# An antibody Fv against a DUF302 domain-containing protein

The surface that the binder covered on this DUF302 domain-containing protein from Burkholderiales combined a few strands with their neighbouring loops, and mixed charged side chains with nonpolar ones.

Target sequence: MSADSKEGTHDNGVVTVASTQGALATADKLEALIRARGLTLFARIDFSGDAARAGLAMPPSQLLVFGNPQAGTPLMQAVPTAALDLPLKVLAWEDADGRAWLSYNAPDYLRARHGLDAGFMKPLSGVVALVEAALKAS

Starting Fv: VH: EVKLQESGAELVKPGASVKLSCKASGYTFTDYAIDWVKQRPGQGLEWIGNIDPGNGNTNYNEKFKNKATLTVDTSSSTAYMQLSSLTSDDSAVYYCARSPVYSRPRIHNVMEFWGQGTSVTVSS VL: DIVMTQSQKFMSTSVGDRVSITCKASQNVGWSVSWYQQKPGKSPKPLIYWISIRLTGVPDRFTGSRSGTDFTLTISNVQSEDLADYFCEQSYRGRYTFGAGTKLELK

Folding the sequences together gives this model.
Amino acid sequence: MSADSKEGTHDNGVVTVASTQGALATADKLEALIRARGLTLFARIDFSGDAARAGLAMPPSQLLVFGNPQAGTPLMQAVPTAALDLPLKVLAWEDADGRAWLSYNAPDYLRARHGLDAGFMKPLSGVVALVEAALKAS
Amino acid sequence: EVKLQESGAELVKPGASVKLSCKASGYTFTDYAIDWVKQRPGQGLEWIGNIDPGNGNTNYNEKFKNKATLTVDTSSSTAYMQLSSLTSDDSAVYYCARSPVYSRPRIHNVMEFWGQGTSVTVSS
Amino acid sequence: DIVMTQSQKFMSTSVGDRVSITCKASQNVGWSVSWYQQKPGKSPKPLIYWISIRLTGVPDRFTGSRSGTDFTLTISNVQSEDLADYFCEQSYRGRYTFGAGTKLELK
Repeated sequence: MSADSKEGTHDNGVVTVASTQGALATADKLEALIRARGLTLFARIDFSGDAARAGLAMPPSQLLVFGNPQAGTPLMQAVPTAALDLPLKVLAWEDADGRAWLSYNAPDYLRARHGLDAGFMKPLSGVVALVEAALKAS
Repeated sequence: EVKLQESGAELVKPGASVKLSCKASGYTFTDYAIDWVKQRPGQGLEWIGNIDPGNGNTNYNEKFKNKATLTVDTSSSTAYMQLSSLTSDDSAVYYCARSPVYSRPRIHNVMEFWGQGTSVTVSS
Repeated sequence: DIVMTQSQKFMSTSVGDRVSITCKASQNVGWSVSWYQQKPGKSPKPLIYWISIRLTGVPDRFTGSRSGTDFTLTISNVQSEDLADYFCEQSYRGRYTFGAGTKLELK
């Protein structure tokens, strides 16, 4: 069982914060923010919907894959394997009690994992501002 | 290896108090809650409450709010339960168990690891 | 308070049989239902959480399911080591209640 702290004491690099809305509403808000900021939404994966189509059930869980090729391409040029963790992504999900959460890979984790220069922190950190915006504007 | 080691059996008189301990090892003590569970002989399980060692917050079953007091000592990774004003109804085995902290995101809600239990006998 | 009702206090079975232990929640508990096994003189041991997910090391003959607020632990191909008490448990919103338990006895 993994620790679920955003303080970074766990080495899995996952940041998780409470959402102010249900997972679907949070994902809808994130999508709207992505588009309003001129970012590209590459995919919106509905894990719970996919489960339902296979005759299985799980709480709501949606992954938004987004980014800006102008920002992401230099990272992949520098370290091609960084593409395993790009474009950036954020998960909106509900736990067993129906509480909603947002999760994403910490920018510091991604940078260290792929040996990226400190100058790449700004493009990697775009997910943090997006998540903060989604939590404030209801 | 996660381990919860409970204190030894207690024989106590009615009206007294007793303090049970649960020493945790094999994990970061402040990352999980400690739950306490009562089981009278031949009977089912009753949840008493839990404590978050990270901040000391407690959550009690209303039936036990005036019976049990939960505390922790983070420096020794030990949780405590004090039972007050003991009666024969308090004679039971008491377990500590580890569960996720409710206020945090969690993978599951299960009490995954349990202590061996402490027998408390209230006898005049 | 959420009540978890196990209407069968005792069940007798034979090795190789299939047995189902039922538990009814008094209200919606989301996905927050677990099953525990307790052998004589031992601490409870979790078997299943999230209604149907087995903990590591639990044999696949143990399965959990739901129909509304009715929950079922099924043991297929019962083994002699399955002699134990079985408890359902809800943990909805950080409050825990257990069923009264079902004792599985081998004939």

Numbering runs sequentially along each chain. Binder residues are marked VH or VL, and all others belong to the target. Structures were computed, and every statement about binding rests on a predicted assessment of the interface, not a measurement. Each design made one replacement in the baseline, the best design up to then.

## CDR-H3 and the VL loops

The first design made VH Y102F in CDR-H3. The starting Fv had no reliable docking position, so the tyrosine had no assignable contacts. Once the replacement was made, the binder was predicted to bind much as before. Its placement remained uncertain, which left the role of the hydroxyl open.

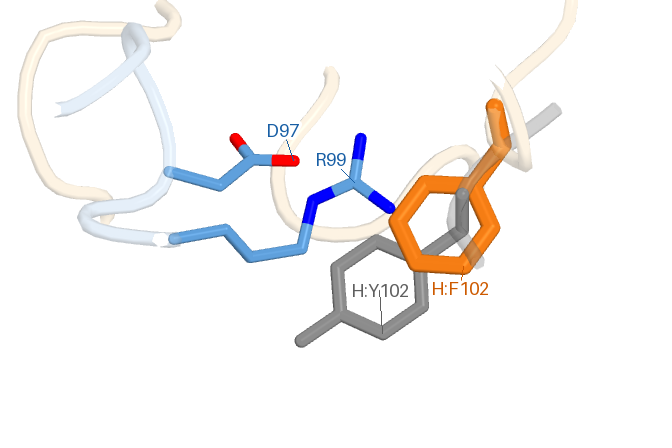
VH Y102F near target Asp97 and Arg99, with the old side chain gray, the new one orange and target residues blue. Only one of the repeated predictions is pictured each time, with dashes for its possible hydrogen bonds; only those that persist from model to model count as bonds in the text.

VL S32T changed a CDR-L1 serine whose contacts were likewise unknown. With this replacement, predicted binding improved, and the design became the baseline. The Fv now had a credible pose, with the threonine resting against Ala96 and Asp97. Its extra methyl group may have given this target loop a better surface to sit on.

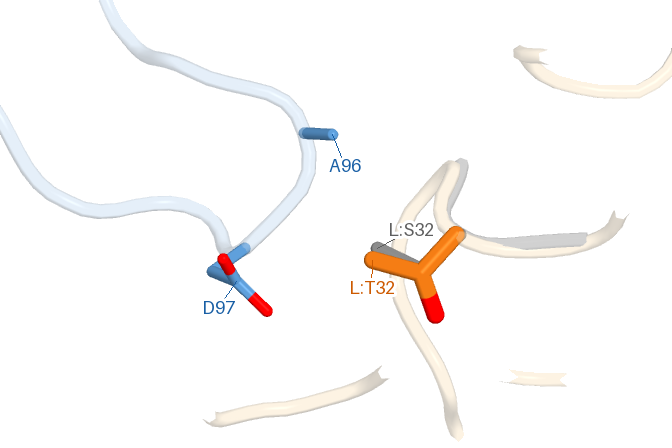
VL S32T with target Ala96 and Asp97.

VL R95K replaced a CDR-L3 arginine that had no consistent contact with the target. Afterwards, the binder was expected to hold on about as tightly as the baseline, which was kept. The lysine also found no steady partner, although the pose moved and VH Tyr102 left Asp97. Exchanging positive side chains outside the interface apparently mattered little.

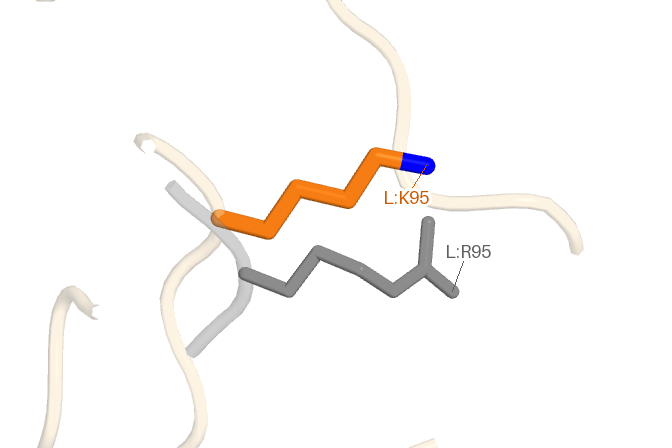
VL R95K, with no target residue close enough to draw.

VL Y92K removed a CDR-L3 ring that lay against Asp97. This variant was predicted to bind less avidly than the baseline and was dropped. The lysine only grazed Asp97 and formed no salt bridge. A broad ring probably supported the aspartate better than a flexible chain, despite the complementary charge.

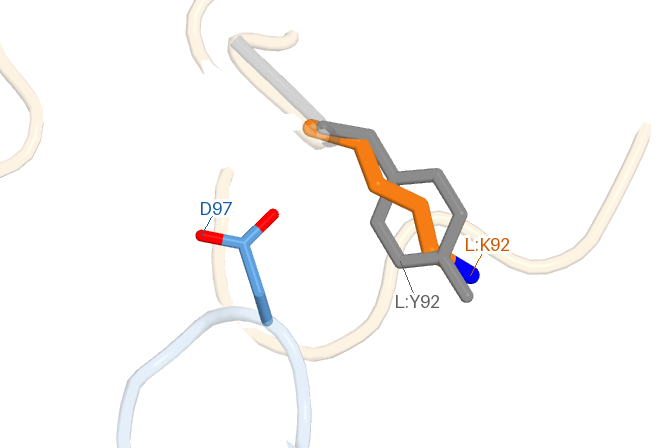
VL Y92K with target Asp97.

VL G30K added a side chain in CDR-L1, where glycine had just brushed Ala96. With lysine in place, the binder was predicted to bind more tightly, and this became the baseline. The lysine packed against Asp97, while VH Arg104 gained a backbone hydrogen bond to Arg99. Its reach and positive charge plausibly suited the acidic loop, though it made no salt bridge.

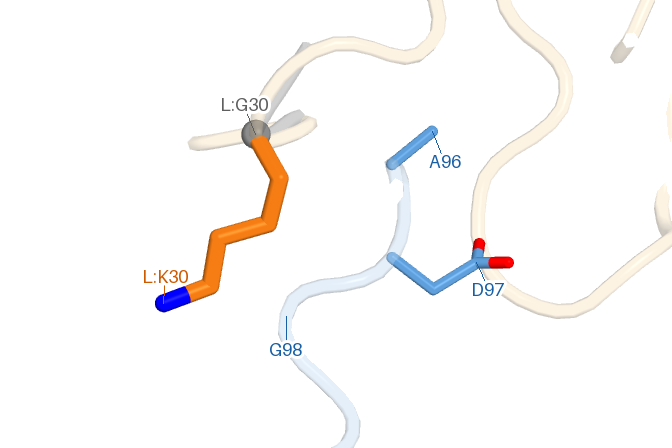
VL G30K with target Ala96, Asp97 and Gly98.

## Around target Ala96, Asp97 and Arg99

VH Y102F was tried on this baseline, where the tyrosine lay against Asp97 and Arg99 and made a backbone hydrogen bond to Arg99. Here the replacement was predicted to compromise binding severely, and it was discarded. Phenylalanine kept only the hydrogen bond, and the pose moved. VL Lys30 left Asp97 for a salt bridge with Glu94, and VL Trp31 lost its packing and backbone hydrogen bond with Ala96. New hydrogen bonds from VH Asn109 to Ala96 and Asp97 evidently did not compensate. The hydroxyl may have steadied this particular baseline's pose.

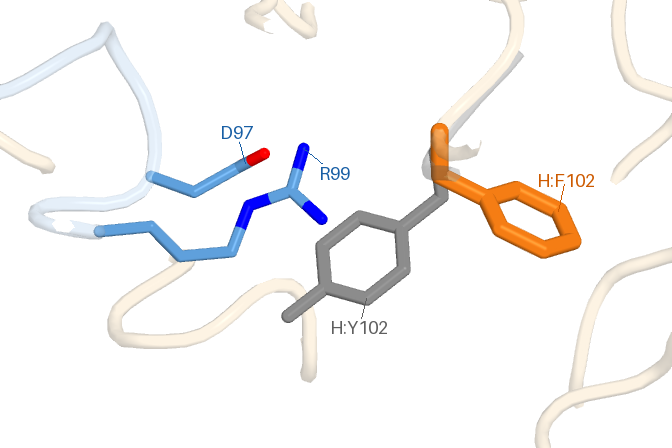
VH Y102F with target Asp97 and Arg99.

VL K30N shortened and neutralized the side chain that rested on Asp97. After this replacement, the modelled hold on the target was looser, so lysine stayed. Asparagine packed against Ala96 and Asp97 and hydrogen-bonded to the Asp97 backbone, so the contacts do not explain the decline. Lysine's advantage over both glycine and asparagine may have come from its charge or length.

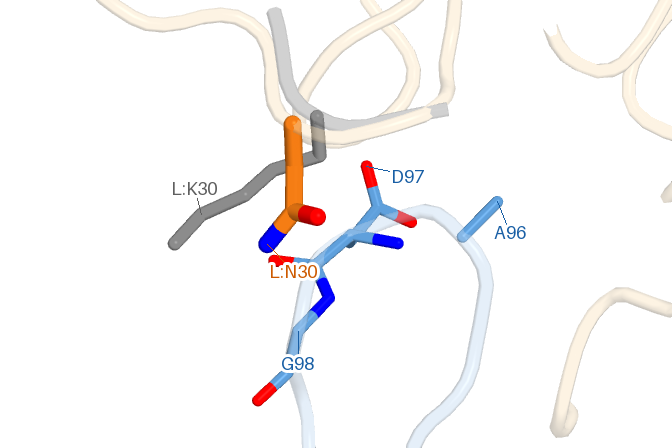
VL K30N with target Ala96, Asp97 and Gly98.

VL R93N changed a CDR-L3 arginine that had a backbone hydrogen bond to Asp97. The variant was expected to bind about as well as the baseline and was not carried forward. Asparagine kept the bond, suggesting that it did not require arginine's charge.

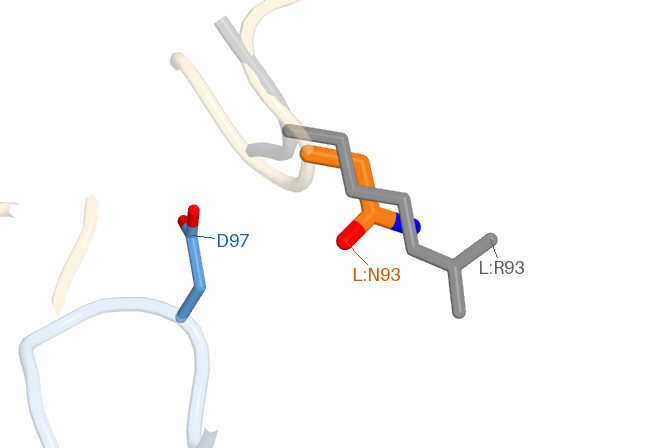
VL R93N with target Asp97.

VH N109P replaced a CDR-H3 asparagine that sat against Ala96. Once proline was introduced, predicted binding tightened, and the design became the baseline. Proline touched the same residue. Its nonpolar ring may have matched the alanine methyl better, or its restricted backbone may have stiffened the loop.

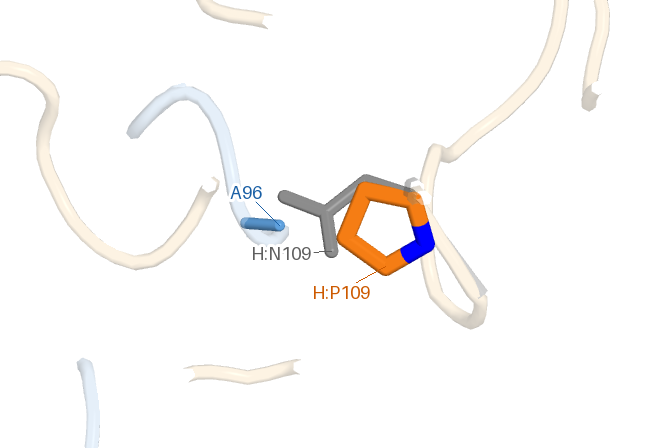
VH N109P with target Ala96.

## The VH side of the interface

VH A33G removed a methyl group from a CDR-H1 position with no lasting target contact. If it were removed, binding would probably be greatly compromised, so alanine was retained. Glycine made no steady contact either, but the pose changed. VH Pro109 left Ala96, VL Trp31 lost its backbone bond to that residue, and VL Lys30 turned from Asp97 to Glu94. VL Ser91 and VL Arg93 formed new hydrogen bonds to the target loop. The alanine may have helped indirectly, by supporting the shape of the binding loops.

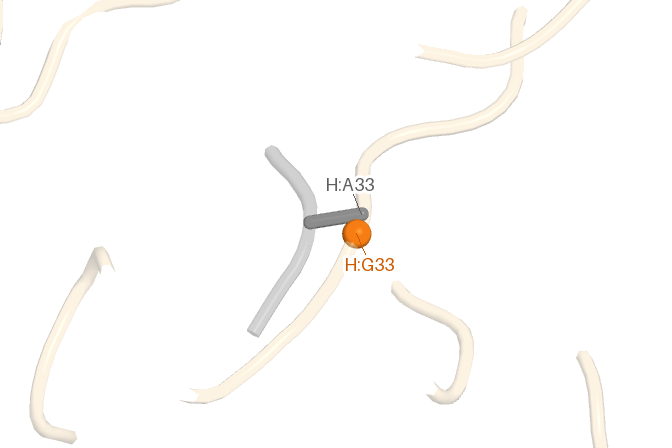
VH A33G, with no target residue close enough to draw.

VH Y102F was then made with VH Pro109 present. The tyrosine now packed only on Arg99 and kept its backbone hydrogen bond there. After the replacement, the binder was predicted to hold on about as tightly as the baseline, which stayed unchanged. Phenylalanine preserved both interactions. The hydroxyl's value seemed to depend on context, perhaps fading once this side chain no longer met Asp97.

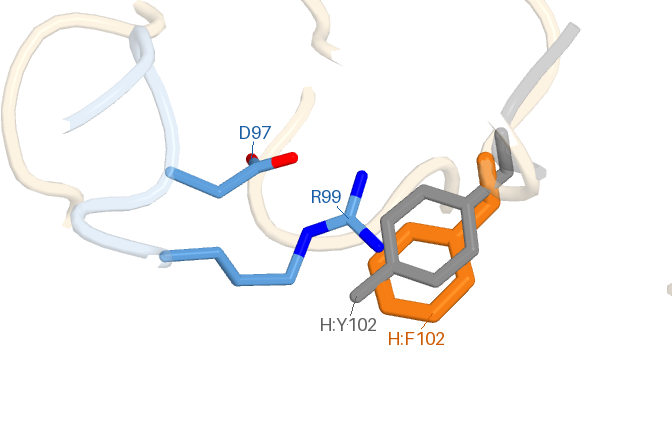
VH Y102F with target Asp97 and Arg99.

VH P105G replaced the CDR-H3 proline that lay against Trp93 and Trp101 on the target's strands. This variant was predicted to bind far less avidly and was set aside. It had no dependable pose. Proline rings stack well on tryptophan, and glycine probably sacrificed both that packing and the loop's rigidity.

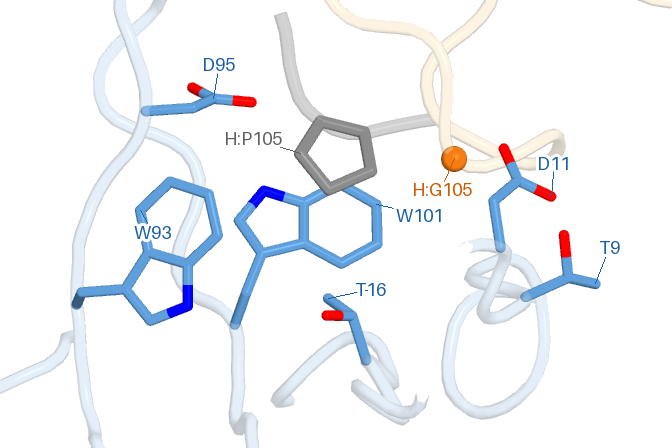
VH P105G, laid onto the earlier design's pose, with target Trp93, Asp95, Trp101 and nearby residues.

## CDR-L3 and CDR-H3 along the acidic loop

VL S91T enlarged a CDR-L3 serine that made only glancing contact with Asp97. With threonine in place, the binder was predicted to bind much more loosely, so serine remained. Threonine hydrogen-bonded to Asp97 and the Ala96 backbone. However, VH Pro109 left Ala96, VL Trp31 lost its backbone bond there, and VL Lys30 again traded Asp97 for Glu94. The branched side chain may have nudged the target loop into a poorer fit.

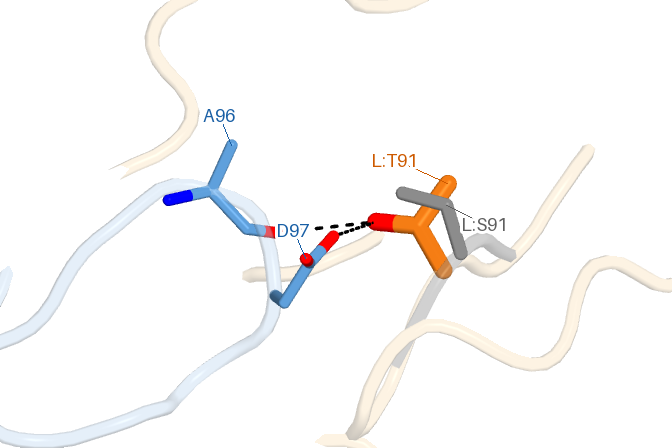
VL S91T with target Ala96 and Asp97, the old binder laid onto the new pose.

VH Y102L exchanged the ring that lay on Arg99, at a position with a backbone bond to the same residue, for an aliphatic side chain. Binding would probably be compromised by this replacement, and it was not kept. Leucine retained both interactions, but VL Trp31 lost its hold on Ala96 and VL Lys30 switched to Glu94, while VL Ser91 and VL Arg93 made new bonds to Asp97. Since phenylalanine was tolerated on this baseline, a flat ring beside the arginine may have helped maintain the fit.

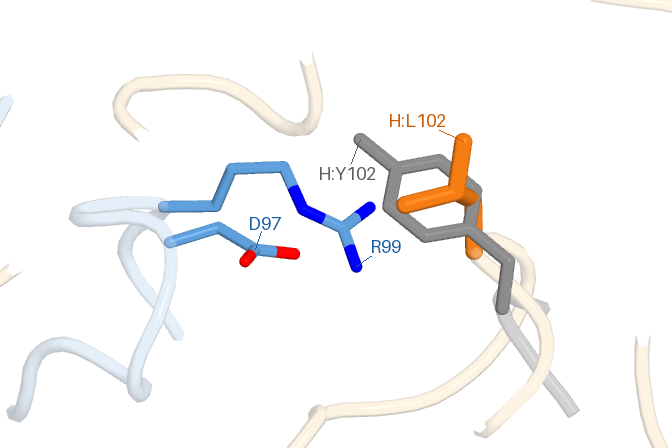
VH Y102L with target Asp97 and Arg99.

VL R93Q put a neutral amide at the position with a backbone hydrogen bond to Asp97. Afterwards, the binder was predicted to hold on more loosely than the baseline, and arginine was retained. Glutamine bonded to Asp97 backbone to backbone, but the pose moved, separating VL Lys30 from Asp97 and VL Trp31 from Ala96. Asparagine had been tolerated on an earlier baseline, so the rearrangement seemed a likelier cause than lost charge alone.

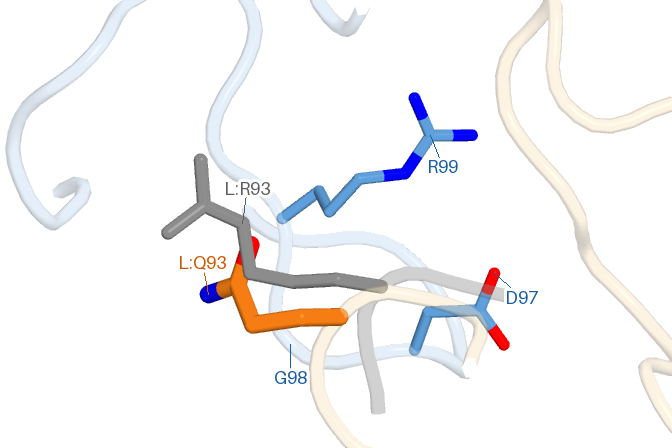
VL R93Q with target Asp97, Gly98 and Arg99, the old binder laid onto the new pose.

## The whole interface

The best design carried VL S32T + VL G30K + VH N109P. Its predicted binding was far better than that of the starting Fv, with moderate confidence in the modelled interface.

Final Fv: VH: EVKLQESGAELVKPGASVKLSCKASGYTFTDYAIDWVKQRPGQGLEWIGNIDPGNGNTNYNEKFKNKATLTVDTSSSTAYMQLSSLTSDDSAVYYCARSPVYSRPRIHPVMEFWGQGTSVTVSS VL: DIVMTQSQKFMSTSVGDRVSITCKASQNVKWTVSWYQQKPGKSPKPLIYWISIRLTGVPDRFTGSRSGTDFTLTISNVQSEDLADYFCEQSYRGRYTFGAGTKLELK

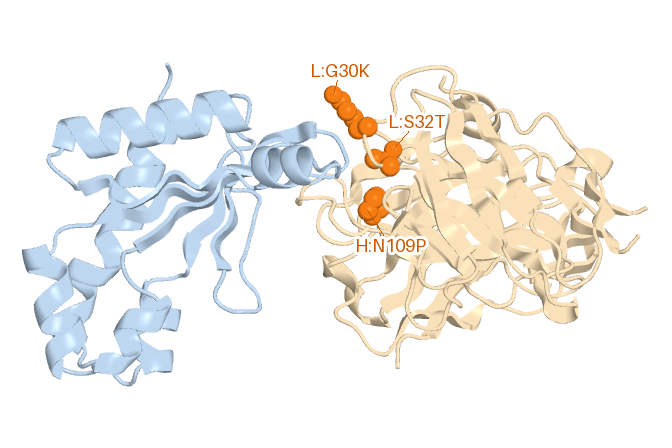
The final complex, with the target pale blue, the binder pale orange and side chains that differ from the start as orange spheres.

The predictions favored a binder that enclosed the target's Asp95–Asp97 loop. Around Ala96 and Asp97, they preferred a long, positive lysine at VL 30, a small branched threonine at VL 32, a tyrosine ring at VL 92, an unbranched serine at VL 91 and proline at VH 109. VH Arg106 formed a salt bridge with Asp97, while VL Trp31 and VL Trp50 bridged Ala96 and the Ala57–Pro59 loop, though none of these was varied.

On the strands, the models favored proline at VH 105 against Trp93 and Trp101, with VH Ile107 alongside. Arg99 was best met by an aromatic ring at VH 102, with tyrosine the safer choice across baselines.

The predictions argued against glycine at VH 33 or VH 105, glutamine at VL 93, and replacements that disturbed the backbone bond between VL Trp31 and Ala96. Extra hydrogen bonds or a salt bridge to Glu94 never made up for losing that fit.